Designing a nanobody against a sigma 54 modulation protein

An aspartate stands near the start of a helix on this target, placing a negative charge beside a patch of leucines. The target is the sigma 54 modulation protein / S30EA ribosomal protein from Actinomycetes, or possibly one domain of it. Every structure and outcome here is computed by prediction, and none is measured in an assay.

Target sequence: MKVIINTGHNIPLSEDSIAEMELLVESTLEHFAARLTRVEVHLTDGSAGRSTGDDIRCRLEARPEGLNPEFVSDDASTVDAAVSGALQKLTHVLDTTFGRRDDKHRGGN

Starting nanobody sequence: QVKLQQSGGGLVQPGGSLRLSCAASESISSIIFNGWYRQAPGNQRELVATILGPGNTNYADSVKGRFTISRDNAKNTVYLQMNNLEPGDTAVYYCNLFFSRSKYILKNYWGQGTQVTVSS

Predicted structure:
Amino acid sequence: MKVIINTGHNIPLSEDSIAEMELLVESTLEHFAARLTRVEVHLTDGSAGRSTGDDIRCRLEARPEGLNPEFVSDDASTVDAAVSGALQKLTHVLDTTFGRRDDKHRGGN
Amino acid sequence: QVKLQQSGGGLVQPGGSLRLSCAASESISSIIFNGWYRQAPGNQRELVATILGPGNTNYADSVKGRFTISRDNAKNTVYLQMNNLEPGDTAVYYCNLFFSRSKYILKNYWGQGTQVTVSS
């Protein structure tokens, strides 16, 4: 599974924060990693960093091998909260997608 | 900074149980991810269990149905309840914690590791 982090120009993530985010995404999605080709993280900040509202948006695009992409998003006041919320939504979607596939596979047993 | 203090390891017989704890040194109001990992001698570290800030959990196939991750936010502690332990569960177990330091800064902290040994 390849992880791609895309940030808007007004989100000043350091190299260290990008590396930690890649680890967070990889660790969260490890159970699904063999069935995903890539995951793209898209971060935007509607406030340009001047507000404490839920102005950070994380959009995730996950590409399951042989299936249509899955898209989720979440808004929060910090980058990590938006990423974590979107990852939770994505794990639920992938559980359903792959649980249905896994059940068919195991159900033939 | 934030330190993670692990406890609860030790020697146990096959079929036994242990509960690992991983306590943060300070109150953290926005924990986004906790993970438990393990590393046996000569092996790469592997993910065992995860819990997201909102509560979603995931487990390695090798531990599903036997291990349960949980979190007590009032105590700043994450737990790994390990039941029906097998010799193959012998490893050093590590916890980690991701949390928000600021709007744009993601931090990850690791515990010191705790030995779990399953042997008759």

Numbering runs sequentially along each chain, without an antibody scheme, and all mutations are in the binder. Initially, the binder's CDR1 lies against target Leu24, Ser27, Thr28, Asp80 and Ser84, and CDR2 reaches Thr28, Leu87, Gln88 and Thr91. CDR3 stretches from the target helix carrying Glu20 to Asp80, Pro12 and Asp45. Each design is built from and compared with the incumbent, the best design so far.

Does S100G/N108D render the binder less effective at binding the target? Yes, it is predicted to be far less effective. In the starting CDR3, Ser100 hydrogen-bonds to target Asp80 and Asn108 to target Glu20. The mutant cannot be placed reliably, so its contacts are unknown. Losing a hydroxyl and bringing an acid near Glu20 could both contribute.

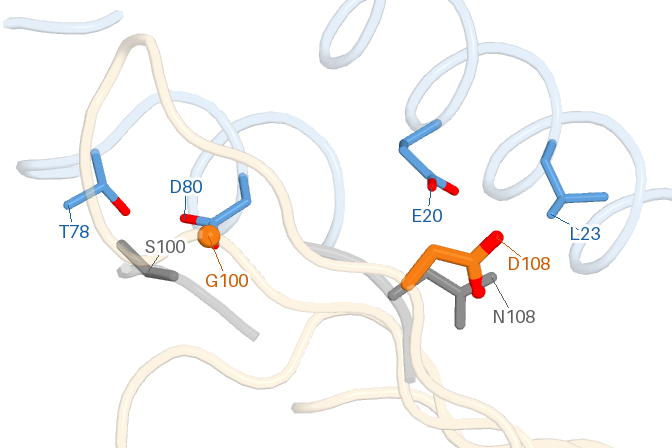
S100G/N108D is laid onto the earlier pose, with old side chains gray, new ones orange, and target Glu20, Leu23, Thr78 and Asp80 blue. Only one of the repeated predictions is pictured each time, with dashes for its possible hydrogen bonds; the text follows the consensus of the predictions, so the two can differ.

Does F33S help or hurt? Neither, according to the prediction, so the starting design stays. Phe33 in CDR1 rests against target Leu24, Ser27 and Thr28, whereas serine only grazes Leu24. Binder Leu106 gains a backbone hydrogen bond to target Ser17, which may offset the lost packing.

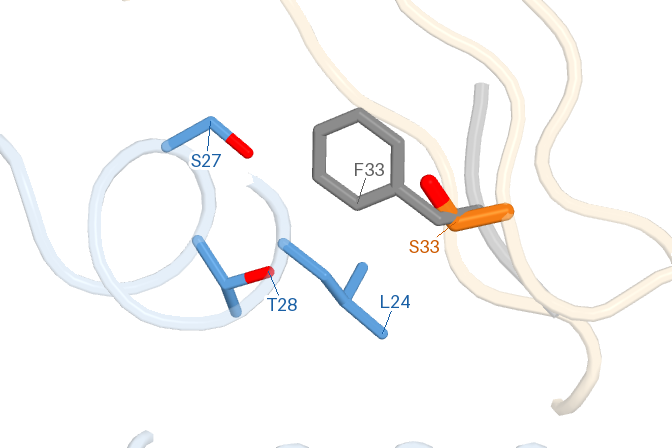
F33S is shown beside target Leu24, Ser27 and Thr28.

Does I105T impair binding? No, it improves predicted binding, and this design becomes the incumbent. Ile105 in CDR3 brushes target Ser17 and Asp80, and threonine brushes only Asp80. These faint contacts do not explain the gain, though a smaller, polar side chain may suit the edge of an interface.

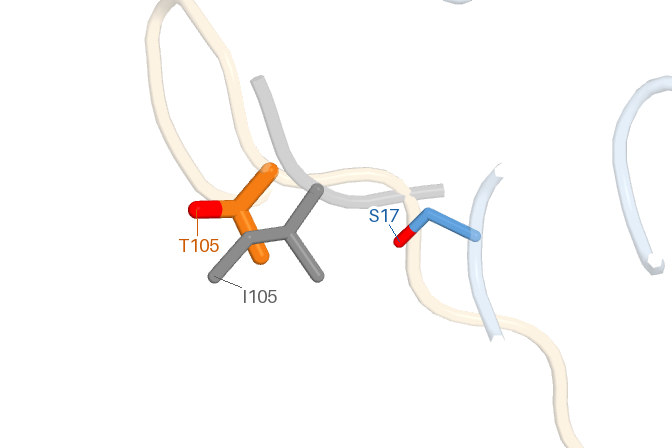
I105T is shown near target Ser17.

How would N56L/L106I change the interaction? It is expected to strengthen it, and both mutations are carried forward. In CDR2, Leu56 trades asparagine's hydrogen bond to target Thr91 for packing against that residue, while staying on Gln88. In CDR3, Ile106 keeps leucine's contact with target Asp80 but leaves Glu20. Binder Leu52 also settles against target Ser84, while binder Ile32 loses its backbone hydrogen bond there. Better nonpolar packing around CDR2 is plausible, but neither mutation can be credited alone.

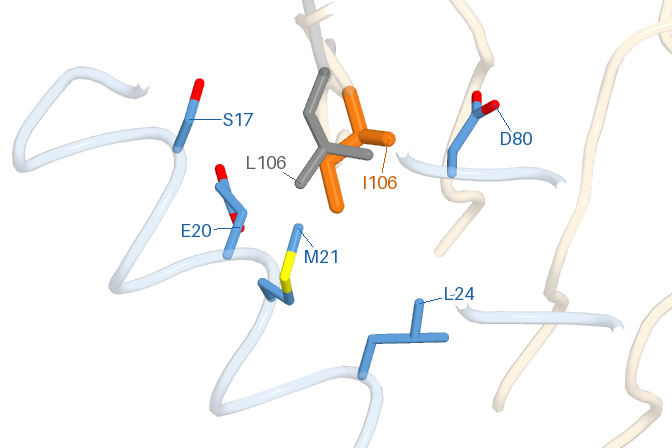
L106I is shown with target Ser17, Glu20, Met21, Leu24 and Asp80.

What verdict would you give N108R? Unfavourable; predicted binding goes down. In this incumbent, CDR3's Asn108 only skims target Glu20 and Leu23. Arginine presses against Glu20 and forms a salt bridge, while framework Leu47 comes away from target Ser27. The charge pair may not repay the cost of immobilising a long side chain and stripping its water.

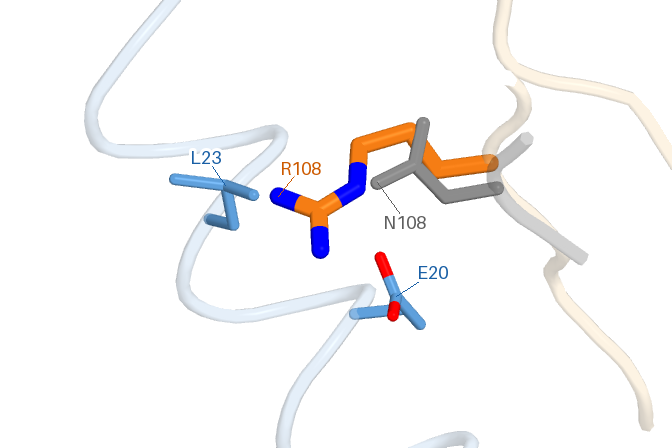
N108R is shown with target Glu20 and Leu23.

Does K103Q render the binder less effective? No, it is computed to be about equally effective, and the incumbent stands. Lys103 in CDR3 forms salt bridges with target Asp45 and Asp55 and leans on Ile56. Glutamine instead hydrogen-bonds to the backbone of target Ser77 and lies against Thr78, keeping the backbone bond to Val79. The salt bridges therefore appear replaceable.

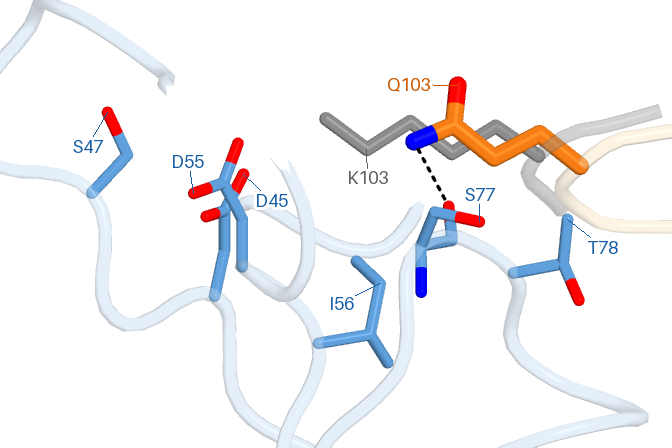
K103Q is shown among target Asp45, Asp55, Ile56, Ser77 and Thr78.

Does Y104N/I106L help or hurt? It hurts predicted binding. Tyr104 in CDR3 nestles against target Ile11 and Pro12 and hydrogen-bonds to Asp45, while asparagine makes only glancing contacts nearby. The restored binder Leu106 reaches target Glu20 and Leu24 as well as Asp80. Losing the ring's broad surface is a likely cause, although the two mutations are not separated here.

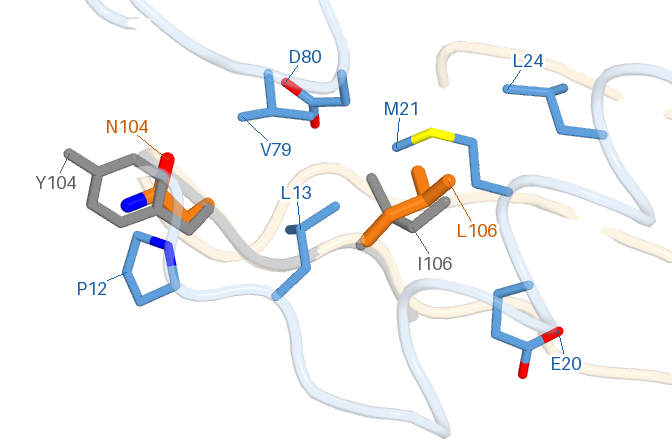
Y104N/I106L is shown with target Pro12, Leu13, Glu20, Leu24, Val79 and Asp80.

Does Y104E/I106L impair binding? Yes, modelled binding is severely impaired. Binder Leu106 makes the same contacts as in the previous design, but Glu104 finds no stable partner in place of tyrosine's. Neighbouring Lys103 also loses its hold on target Asp45, Asp55 and Ile56. The larger drop than with asparagine suggests that a negative charge is poorly tolerated near these aspartates.

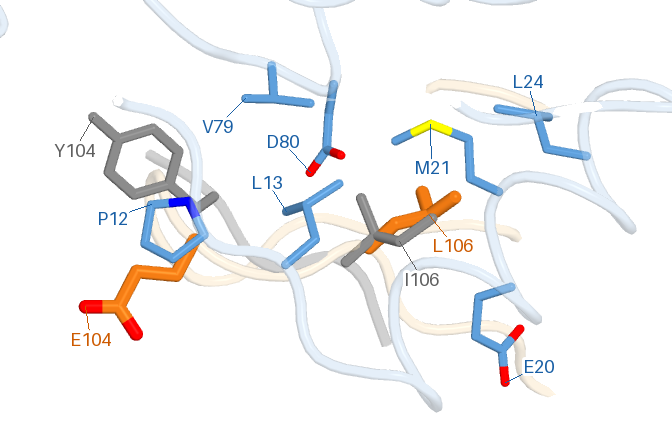
Y104E/I106L is shown with target Pro12, Leu13, Glu20, Leu24, Val79 and Asp80.

How would F98H change the interaction? It is predicted to weaken it greatly. Phe98 in CDR3 spans target Glu20, Leu23 and Leu24, and histidine retains only Leu24. A smaller, more polar ring probably covers this leucine-rich helix face poorly, and new packing between binder Ile106 and target Val79 does not make up the difference.

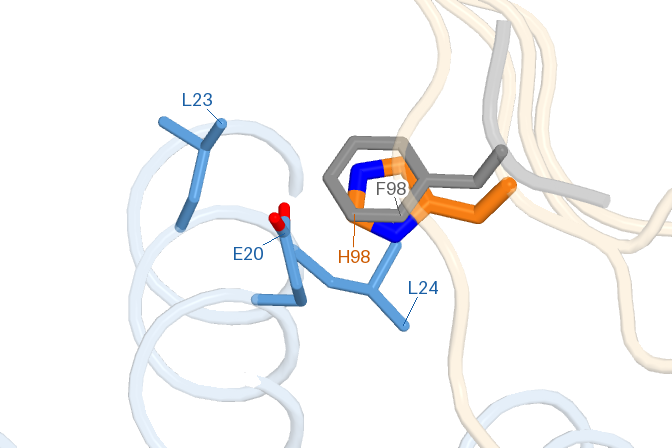
F98H is shown against target Glu20, Leu23 and Leu24.

What verdict would you give F33Y/Y104F? Strongly unfavourable; computed binding falls sharply. One mutation adds a hydroxyl where binder Phe33 meets target Leu24 and Ser27. The other removes the hydroxyl from binder Tyr104, which hydrogen-bonds to target Asp45. No dependable pose emerges, so the blame could lie with either or both.

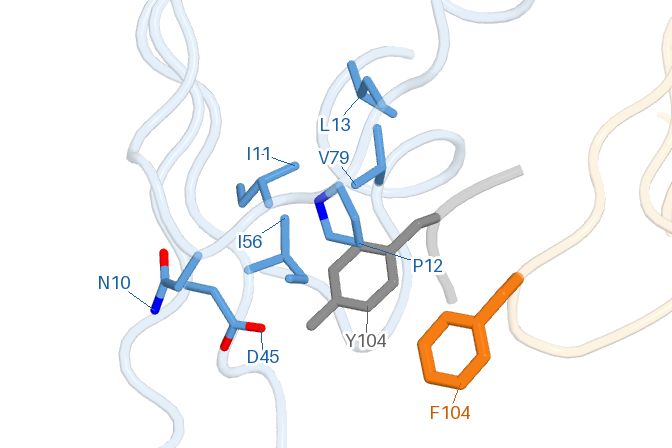
Y104F is laid onto the earlier pose beside target Ile11, Pro12, Asp45 and Val79.

Does Y104L render the binder less effective? Yes, it is expected to bind less well. Leucine sits against target Pro12 and Leu13, but gives up tyrosine's contact with Ile11 and its hydrogen bond to Asp45. Packing also shifts elsewhere. This single mutation suggests that nonpolar character alone cannot replace tyrosine's reach, flat ring and polar tip.

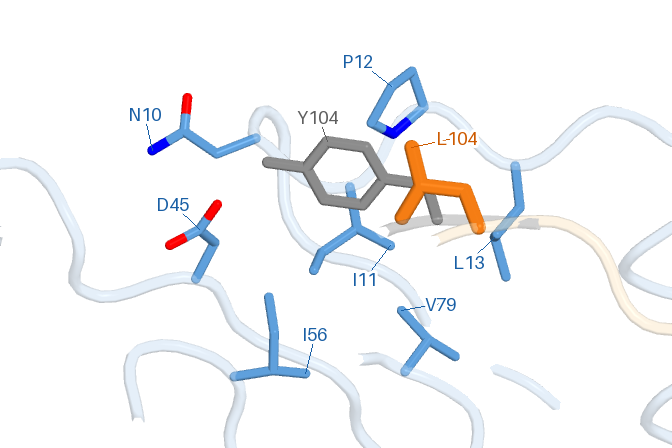
Y104L is shown with target Ile11, Pro12, Leu13 and Asp45.

Does I106N help or hurt? It hurts badly in the prediction. Binder Ile106 rests against target Asp80, and with asparagine the complex has no trustworthy arrangement. Both leucine and isoleucine support an interface here, so this part of CDR3 probably needs nonpolar bulk, even with acidic target residues close by.

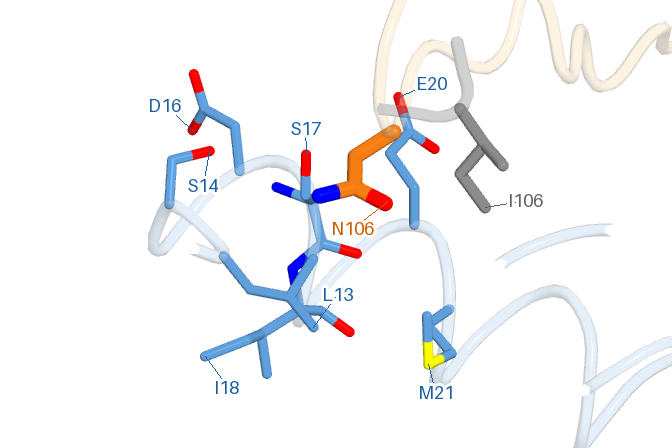
I106N is laid onto the earlier pose near target Leu13, Ser17, Glu20 and Met21.

Does F98N impair binding? Yes, predicted binding is impaired. Asparagine abandons phenylalanine's contacts with target Glu20, Leu23 and Leu24 and merely grazes Asp80. As with histidine, lost nonpolar coverage is the likely cost. Binder Ser100 gains a hydrogen bond to target Thr78, which might be why the drop is smaller this time.

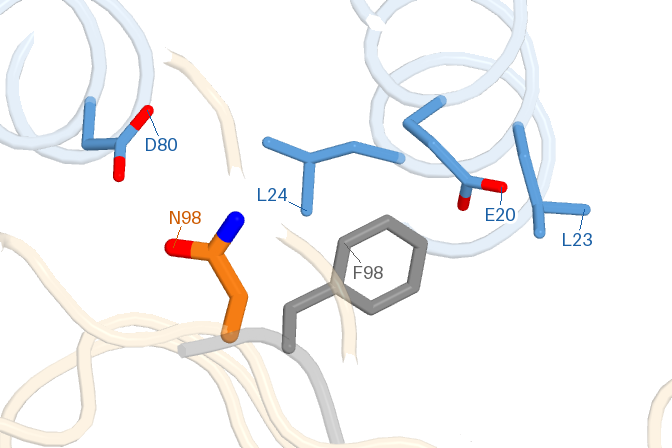
F98N is shown with target Glu20, Leu23, Leu24 and Asp80.

How would S102G/K103Q change the interaction? It would strengthen it, by prediction, and this design becomes the incumbent. In CDR3, Gly102 loses serine's light touch on target Thr78, while Gln103 gives up lysine's salt bridges and only brushes target Val79. CDR1 engages more, with Ser30 hydrogen-bonding to target Asp80, Ile32 meeting target Leu24, and Phe33 meeting target Thr28. Framework Tyr37 and Leu47 release target Ser27. Because K103Q alone is neutral, glycine seems to matter, by itself or with glutamine, perhaps by letting the loop bend and the binder reseat.

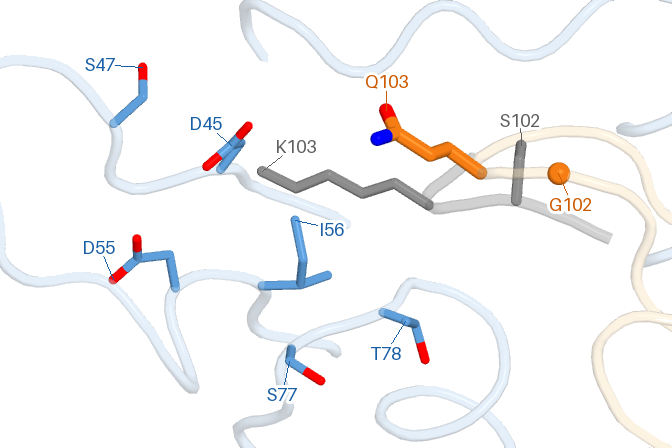
S102G/K103Q is shown with target Asp45, Asp55, Ile56, Ser77 and Thr78.

What verdict would you give F33L/Y104I? Very unfavourable; modelled binding goes far down. Binder Leu33 keeps phenylalanine's partners, target Leu24, Ser27 and Thr28. Binder Ile104 holds target Leu13 and Val79 but loses tyrosine's packing on Pro12 and its backbone hydrogen bond to Ser17. Binder Ser30 and Ile106 lose hydrogen bonds too. The contacts point towards position 104, though this pair cannot establish that.

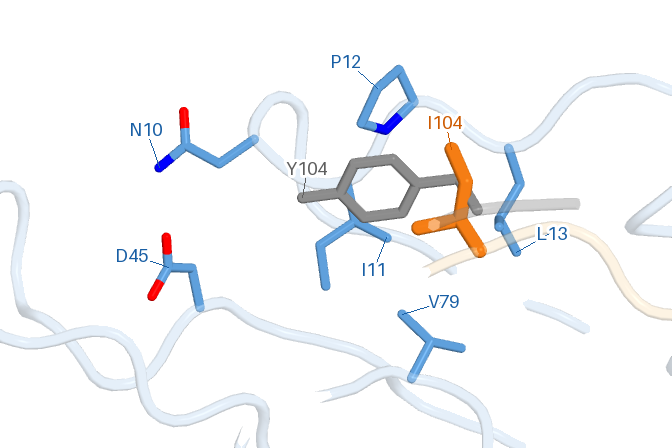
Y104I is shown with target Pro12, Leu13, Asp45 and Val79.

Does G53H/P54S help or hurt? It hurts predicted binding greatly. In CDR2, His53 skims target Ser84 just as glycine does, and Ser54 turns proline's faint contact with target Gln88 into a hydrogen bond. However, binder Leu52 parts from target Ser84, and binder Ser30 from target Asp80. Glycine and proline have unusual backbone preferences, so replacing them may distort the turn.

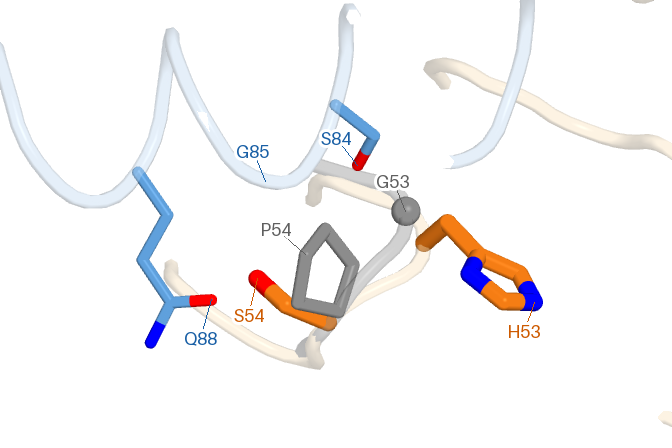
G53H/P54S is shown with target Ser84, Gly85 and Gln88.

Does S30P/G55M impair binding? Yes, computed binding is heavily impaired. Proline in CDR1 cannot donate the hydrogen bond that Ser30 gives target Asp80. Position 55 in CDR2 has no lasting target contact as either glycine or methionine, so any effect there is probably on loop shape. Binder Tyr104 also loses target Leu13 and Ser17, while binder Gln103 gains bonds to the target backbone. Either mutation could be responsible.

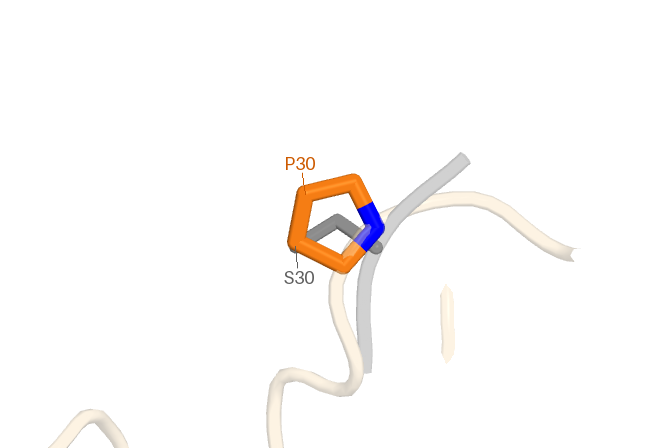
S30P is shown with the old binder laid onto the new pose and no target residue near enough to draw.

The best design overall carries N56L/S102G/K103Q/I105T/L106I. It is predicted to bind far better than the starting nanobody, and its interface is modelled with confidence.

Final sequence: QVKLQQSGGGLVQPGGSLRLSCAASESISSIIFNGWYRQAPGNQRELVATILGPGLTNYADSVKGRFTISRDNAKNTVYLQMNNLEPGDTAVYYCNLFFSRGQYTIKNYWGQGTQVTVSS

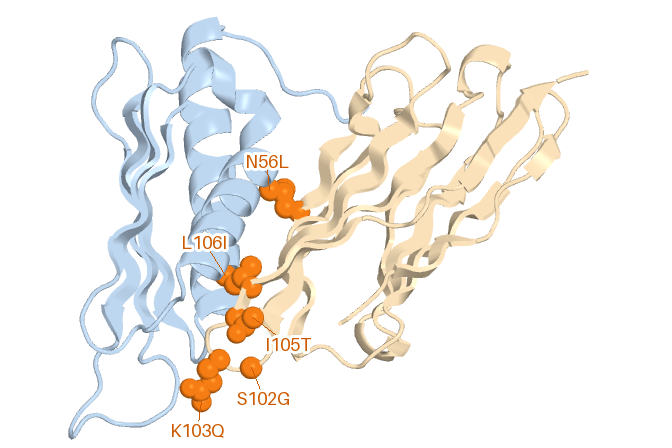
The whole final complex has the target in pale blue, the binder in pale orange, and side chains that differ from the start as orange spheres.

The predictions favour a binder that covers the target's helices with nonpolar side chains. Binder Phe98 covers target Leu23 and Leu24, binder Leu52 spans target Thr28, Ser84, Leu87 and Gln88, and binder Leu56 meets target Gln88 and Thr91. Binder Ile32 and Phe33 add packing around target Leu24, although serine is tolerated at position 33 in the starting design. In CDR3, the predictions prefer tyrosine at 104, against target Pro12, Leu13 and Val79, and an aliphatic residue such as isoleucine at 106, beside target Glu20 and Met21.

Around this packing they favour small, neutral hydrogen-bond donors, with binder Ser30 and Ser100 facing target Asp80 and binder Asn108 facing target Glu20. They also favour threonine at binder position 105 and glycine at 102 alongside glutamine at 103. They argue against polar replacements at 98 or 106, replacing Tyr104 (especially with an acid), and arginine at 108 despite its salt bridge. On the less certain evidence of paired mutations, they favour leaving the glycines and proline of the CDR2 turn intact.